# A nanobody at the helices and strands of GpW

An arginine projects from a helix of GpW, a protein from Alphaproteobacteria, offering a binder both a charged tip for hydrogen bonds and a long stem to lean against. The site around it combines helical surface with an exposed strand, and the binder studied here is a 126-residue nanobody. All structures and outcomes below are computed predictions, and none comes from an experiment.

Target sequence: MTLIELKARHSALLAARYSGTRSVSYDGKSVTYGSDAEMAAAIADIERRIAAMERGPGRIFRPHAVKDL

Starting nanobody: QVQLVESGGGLVQAGGSLRLSCAASGRTPSIYVIGWFRQAPGKEREIVGAISWRRSITYYADSVRGRVTISRDYAQNTVYLQMNSLKPEDTAVYYCAADLAPSSFLSFSENYYDYWGQGTQVTVSS

Backbone model:
Amino acid sequence: MTLIELKARHSALLAARYSGTRSVSYDGKSVTYGSDAEMAAAIADIERRIAAMERGPGRIFRPHAVKDL
Amino acid sequence: QVQLVESGGGLVQAGGSLRLSCAASGRTPSIYVIGWFRQAPGKEREIVGAISWRRSITYYADSVRGRVTISRDYAQNTVYLQMNSLKPEDTAVYYCAADLAPSSFLSFSENYYDYWGQGTQVTVSS
């Protein structure tokens, strides 16, 4: 998943959570979360991935960075 | 090394219902998402819907939303696709697929799915 895709999903999840809904649209697809806790887990996962990709601009992130796996 | 076996396909009249099953075996704790796909004659394979293996996250394609439900029986390592109000346009081979990539969100492209079942034919007659 690209950084652009991650940021788009992140924004959509935050917007839905702030409006109190559990259905989130990504690229025309509507995804339903069973609880706020599952939305929060998705947001946290995306934030970790974005942070990993932005650490050390201009460097290739190595596959053995276990936090992403 | 995950194996998936679909069952429950068949011939049904328009307006009818079918329940498809996707039985998973092997390293099933490694599954993060189960997706249901279908391929009609002469068309590209398309996602029907998806469910997270351990969370309550679901997706249904617009063409089937309101008519299908995906559910999971974790004890039997089985995912179900309940289809109601079937239309001739639903005629296709239906596949289940497993995404083993760790994530807390769903995968929509078939390229994210590592393991595929053999498919089960669903035929809806007028």
């Amino acid at each position: 998943m690209t950084l652009i895709e991650l940021k788009a999903r992140h924004s959509a999840l935050l917007a839905a959570r702030y409006s109190g809904t559990r259905s989130v649209s990504y690229d025309g697809k509507s995804v339903t979360y069973g609880s706020d806790a599952e939305m929060a887990a998705a947001i946290a996962d995306i934030e970790r991935r974005i942070a990993a990709m932005e650490r050390g601009p201009g460097r290739i992130f190595r596959p053995h960075a276990v936090k992403d796996l | 090394q995950v194996q998936l076996v679909e069952s429950g396909g068949g011939l049904v009249q328009a307006g009818g219902s079918l329940r498809l099953s996707c039985a998973a075996s092997g390293r099933t704790p490694s599954i993060y998402v189960i997706g249901w796909f279908r391929q009609a004659p002469g068309k590209e394979r398309e996602i029907v819907g998806a469910i997270s293996w351990r969370r309550s996250i679901t997706y249904y394609a617009d063409s089937v939303r309101g008519r299908v439900t995906i559910s999971r029986d974790y004890a039997q390592n089985t995912v179900y696709l309940q289809m109601n109000s079937l239309k001739p346009e639903d005629t296709a081979v239906y596949y289940c697929a497993a995404d083993l990539a760790p994530s807390s969100f769903l995968s929509f492209s078939e390229n994210y799915y590592d393991y595929w079942g053999q498919g089960t034919q669903v035929t809806v007659s007028s």

Residues are numbered sequentially along each chain, not by an antibody scheme, and every swap is in the binder.

At the start, the binder's CDR2 loop runs along the target's strand. Binder S56 and T58 pair backbone to backbone with target G34 and T32, while binder I57 rests on target Y33 and binder Y59 on target K29, S30 and V31. In CDR3, F105 lies against the target's M1, I46 and R49, and the backbone of L106 hydrogen-bonds to that projecting arginine, R9.

## The strand pairing and the CDR3 phenylalanine

The first design, S56->Q + S103->M + F105->Y + L106->T, is predicted to diminish binding. It cannot be placed on the target with confidence, so only the former contacts offer clues. Tyrosine adds a hydroxyl to a ring that lay beside the target's nonpolar M1 and I46, and threonine shortens a side chain that covered target V31. Either could be costly, but the four swaps cannot be separated.

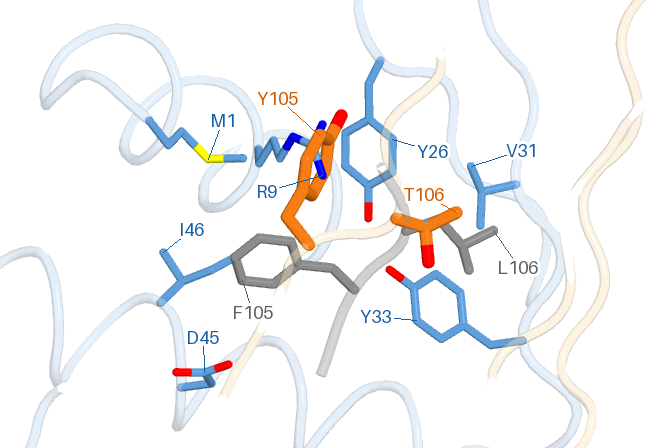
F105->Y and L106->T, laid onto the earlier pose near target M1, R9, V31 and I46, with old side chains in gray, new ones in orange and target residues in blue. Here and below, any dashes link polar atoms that lie close in one sampled model; the text follows the consensus of the predictions, so the two can differ.

S56->I + T58->I + F105->N is predicted to be harmful, and again no reliable pose emerges. Isoleucine can in principle keep the backbone bonds made by binder positions 56 and 58. Asparagine, however, puts a small polar amide where a broad ring met the target's M1, I46 and R49, which may leave that patch poorly covered.

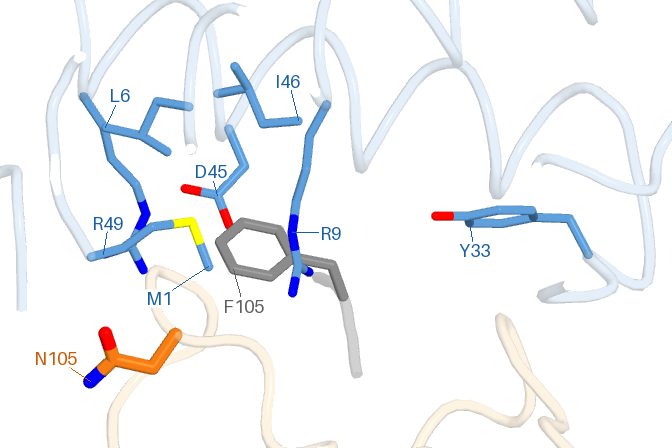
F105->N, laid onto the earlier pose among target M1, L6, I46 and R49.

With S56->R + Y59->Q, predicted binding falls and the pose is uncertain. CDR3 is unchanged, so altering CDR2 is enough to do harm. Glutamine lacks the flat face that the binder's Y59 laid across target K29, S30 and V31, while arginine may be awkward where serine's backbone met target G34 and E38. The starting nanobody remains the best design so far.

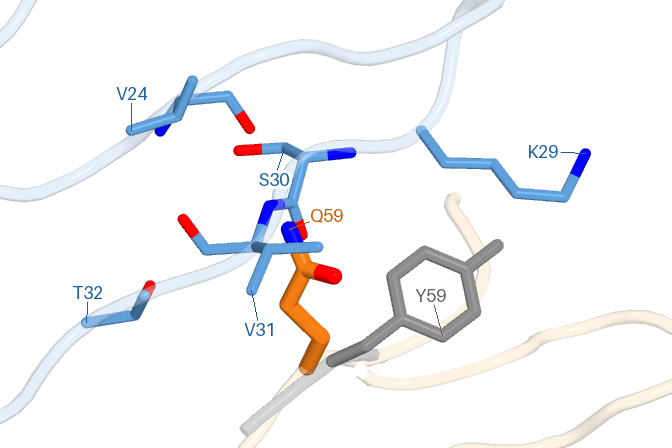
Y59->Q, laid onto the earlier pose beside target K29, S30 and V31.

## CDR3 along the helices

S103->L + S104->A + S107->Q is predicted to boost binding, and becomes the best design so far. Binder L103 now lies against target R49, which serine only grazed. Binder A104 keeps the backbone bond to target D45 and sits on A41 and D45, where serine sat on A42 and D45. The binder's Q107 just brushes target M1 and R9. A closer nonpolar fit to the helix is a plausible explanation, though no swap is tested alone.

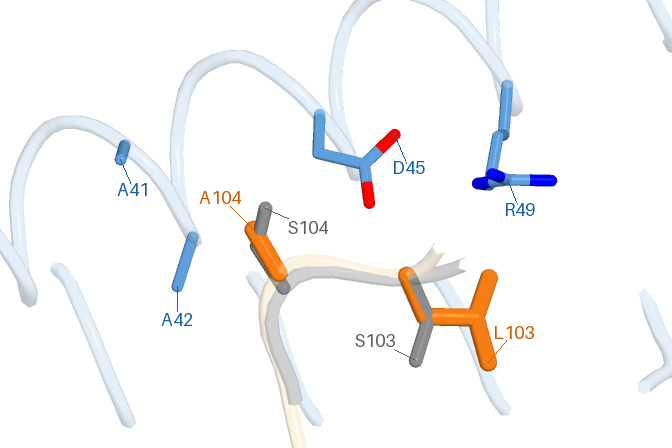
S104->A and S103->L beside target A41, A42, D45 and R49.

Adding I57->V + F105->I + L106->E is predicted to be very harmful, and leaves no dependable pose. The first two swaps shrink side chains that rested on target Y33 and on the patch around target I46. Glutamate might seem a natural partner for target R9, but the binder's L106 bonded to it through the backbone, which needs no charged side chain.

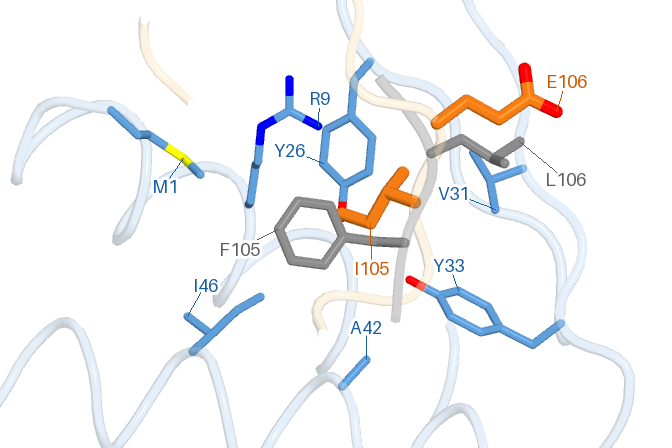
F105->I and L106->E near target M1, R9, Y33 and I46.

## CDR1, CDR3 and the helical patch

Y32->N + S109->G is predicted to be helpful, and both swaps are carried forward. Neither binder position, in CDR1 and CDR3 respectively, touches the target steadily before or after. The contacts do not explain the gain; an effect on loop shape is possible.

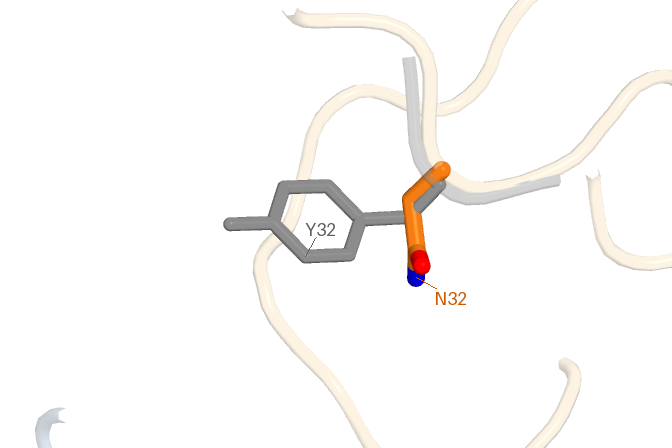
Y32->N in the binder, with no target residue close enough to be drawn.

F105->E + Q107->E is predicted to diminish binding. The binder's phenylalanine had touched target M1, L6, D45, I46 and R49, whereas glutamate hydrogen-bonds to target Y33 instead. Binder E107 remains at the fringe. Although binder L103 gains contact with target D45, A104 loses both its packing and its backbone bond. The new polar contact seems a poor exchange for a ring that spans the helices.

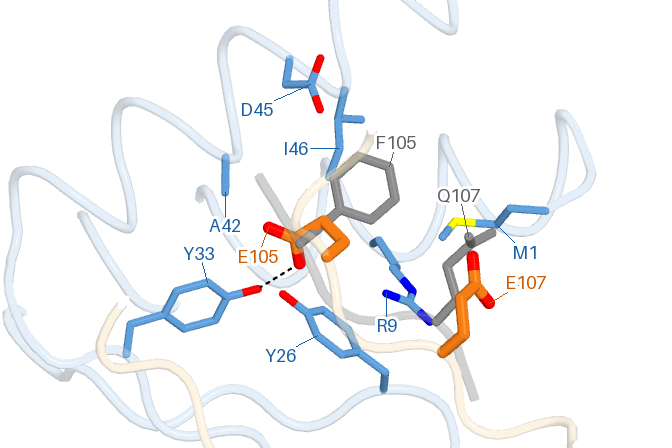
F105->E and Q107->E near target M1, R9, Y33, D45 and I46.

For L103->D + L106->W, the prediction is a steep loss of binding, with no trustworthy placement. Aspartate removes the leucine that lay on target R49 and brings negative charge near target D45. Tryptophan may be too bulky where the binder's backbone approaches target R9. Either swap could be responsible.

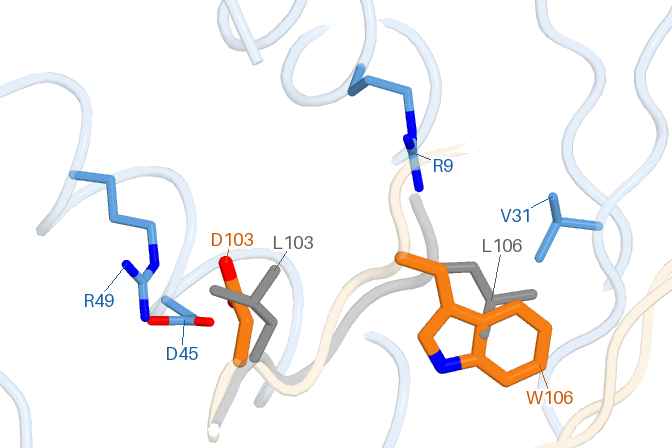
L103->D and L106->W, laid onto the earlier pose near target R9, V31, D45 and R49.

P29->S + V33->A + L100->T + N111->G is predicted to boost binding and gives the new best design so far. All four binder positions, two in CDR1 and two in CDR3, lack steady target contacts with either side chain. Binder L103 even ceases to lie against target R49, so that contact appears dispensable. Smaller side chains may let the loops settle differently, but the interface offers no direct explanation.

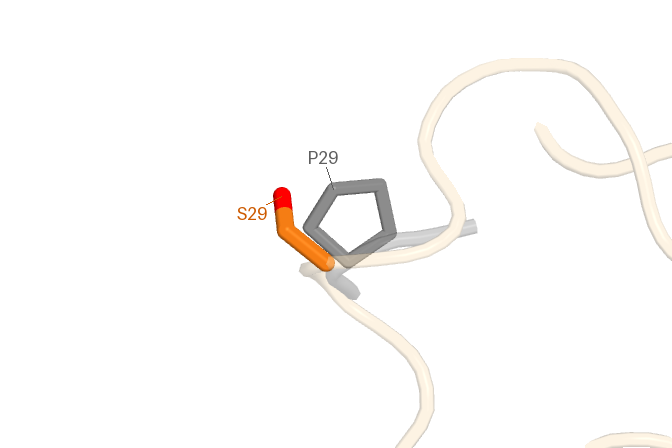
P29->S in the binder, with no target residue near enough to be shown.

## Across the strand and the helices

S56->P + T58->V + A104->V + F105->I is predicted to be strongly harmful. The backbone pairing with target G34 and T32 survives, and binder R55 gains a salt bridge to target E38, while L103 returns to target R49. Against this, proline loses the backbone bond to E38, though it packs there. Binder V104 keeps its bond to target D45 but shifts from A41 to A42, and I105 touches target M1, R9 and I46 without reaching D45 or R49. The added contacts evidently do not compensate, perhaps because the ring's reach or the lost bond matters more.

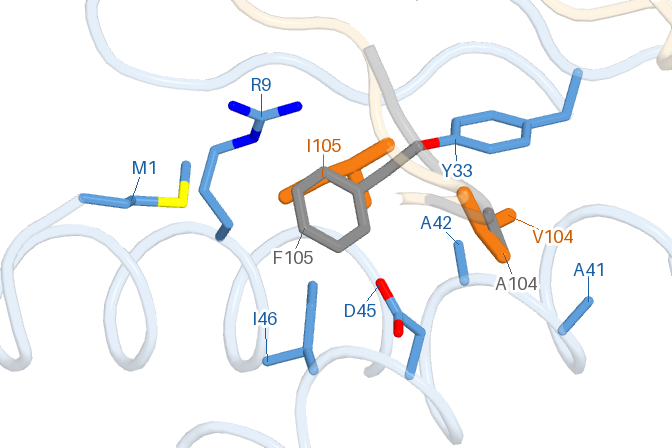
F105->I and A104->V among target M1, R9, A41, A42, D45 and I46.

R55->Y + Y59->R + L103->M + L106->E is predicted to diminish binding sharply, and its pose is unresolved. Binder R55 and L103 had only glancing contacts, which makes the other swaps likelier causes. Arginine replaces the ring on target K29 and V31, setting a positive charge near a lysine, and glutamate again replaces the leucine whose backbone held target R9.

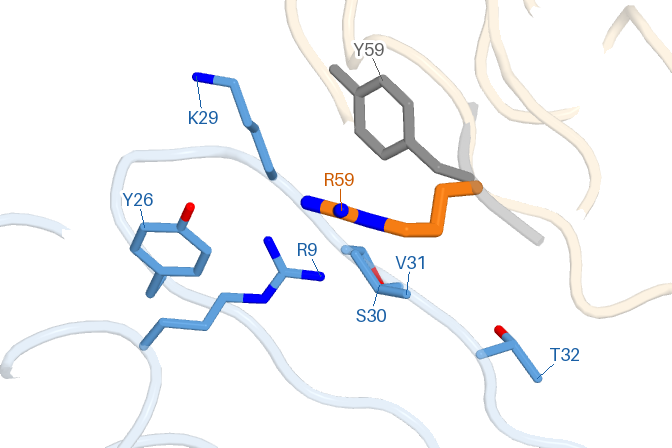
Y59->R, laid onto the earlier pose beside target K29, S30 and V31.

A large drop in predicted binding follows S56->H + F108->L + Y112->F, which also yields no firm pose. The binder's F108 had lain across target R9, K29 and V31, and leucine offers less surface for that. Binder Y112 had hydrogen-bonded to the backbone of target M1, which phenylalanine's side chain cannot do. Histidine adds bulk at the strand pairing as well.

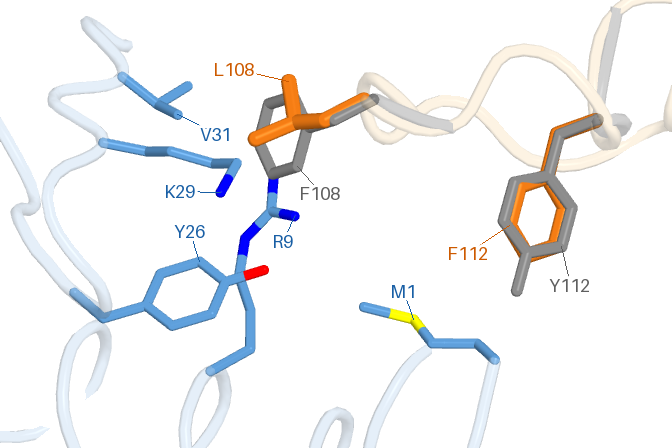
F108->L and Y112->F, laid onto the earlier pose near target M1, R9, K29 and V31.

## CDR3 between the target's N-terminus and D45

L103->S + F105->D + Y112->W is predicted to be very harmful. Binder D105 forms a salt bridge with target R9, hydrogen-bonds to Y33 and touches A42, and binder Y60 gains a backbone bond to target S30. Yet the phenylalanine's contacts with target M1, D45, I46 and R49 disappear, as do the bonds from binder A104 to D45 and from Y112 to M1. Binder position 103 stays marginal. As with glutamate, an acid at position 105 finds polar partners but appears to abandon the patch that the ring covered.

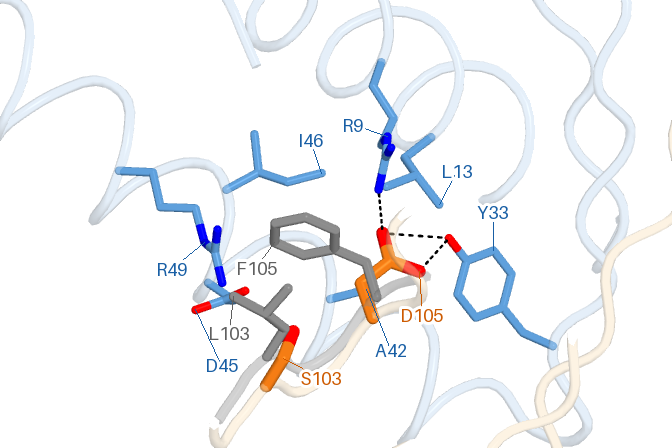
F105->D and L103->S near target R9, Y33, A42, D45, I46 and R49.

A104->Y + F105->Y + L106->A + Y112->H is predicted to diminish binding greatly, and the complex cannot be modelled with confidence. Tyrosine is probably hard to fit where alanine sat against target A41 and D45. The other swaps alter the ring on target I46, the residue bonded to target R9 and the one bonded to target M1, so the cause remains open.

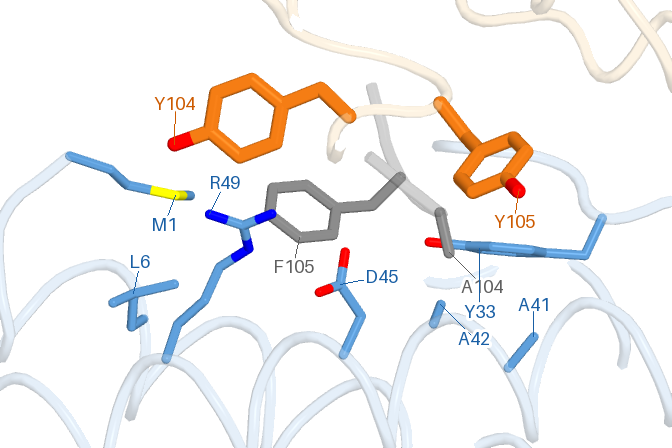
F105->Y and A104->Y, laid onto the earlier pose near target M1, A41, A42, D45 and R49.

P102->A + L103->A + A104->L + L106->N is likewise predicted to do severe harm, with no credible pose. Binder P102 and L103 only skimmed target D45 and R49, although proline may have stiffened the loop. Leucine at 104 could crowd the target's helix, in keeping with the valine and tyrosine designs. Asparagine at 106 makes a nonpolar position polar.

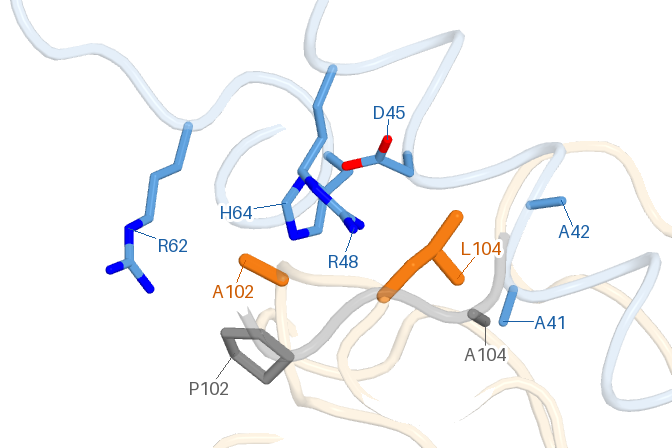
A104->L and P102->A beside target A41, A42, D45 and R48.

## CDR2 beside the target's E38 and T32

R55->L + T58->Q is predicted to diminish binding markedly. Binder L55 lies against target E38, which arginine only brushed, and binder Q58 keeps the backbone pairing with target T32. These contacts do not account for the loss. Removing a positive charge near E38, or a threonine well suited to strands, may contribute.

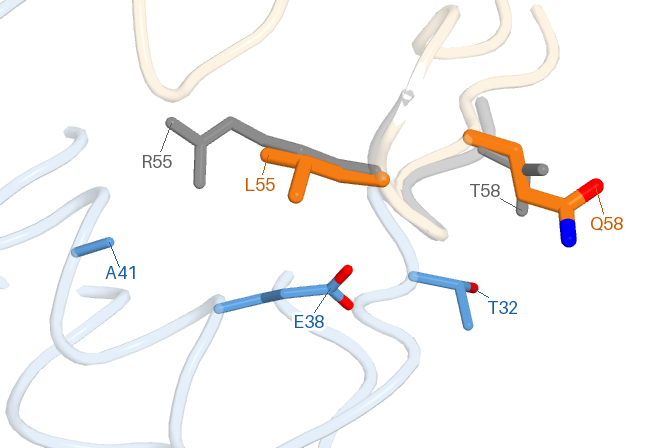
T58->Q and R55->L near target T32, E38 and A41.

## What GpW asks of a binder

The best design overall carries P29->S + Y32->N + V33->A + L100->T + S103->L + S104->A + S107->Q + S109->G + N111->G. Its predicted binding is far better than that of the starting nanobody, although the modelled interface is only moderately certain.

Final nanobody: QVQLVESGGGLVQAGGSLRLSCAASGRTSSINAIGWFRQAPGKEREIVGAISWRRSITYYADSVRGRVTISRDYAQNTVYLQMNSLKPEDTAVYYCAADTAPLAFLQFGEGYYDYWGQGTQVTVSS

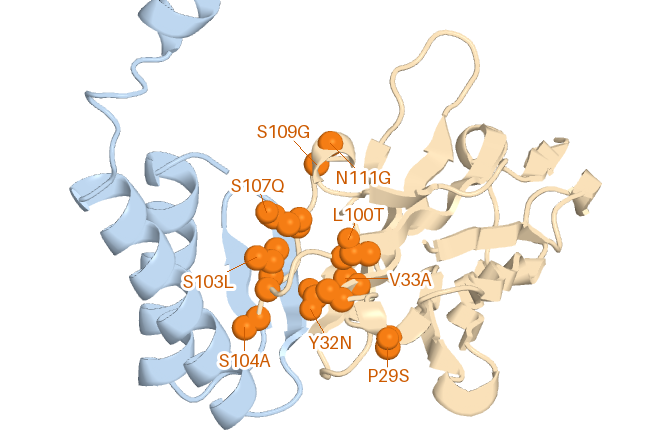
The whole final complex, with the target in pale blue, the binder in pale orange and side chains that differ from the start as orange spheres.

Along the strand, the predictions favor backbone pairing from binder S56 and T58 to target G34 and T32, with I57 on target Y33 and an aromatic Y59 over target K29 and V31. Against the helices, they favor a small residue at binder position 104, bonded through its backbone to target D45, and phenylalanine at 105, spanning target M1, D45, I46 and R49. Target R9 is best met by the backbone of binder L106 and the ring of F108, while binder Y112 supplies a hydrogen bond to the backbone of target M1. Smaller side chains at several CDR1 and CDR3 positions away from the target also accompany predicted gains.

The predictions disfavor bulk at binder position 104, acids at 105 or 106, and the replacements tried for S56, T58, Y59, F105 and L106, even where a new salt bridge appears. Because the swaps always come in groups, these preferences describe combinations more securely than single residues.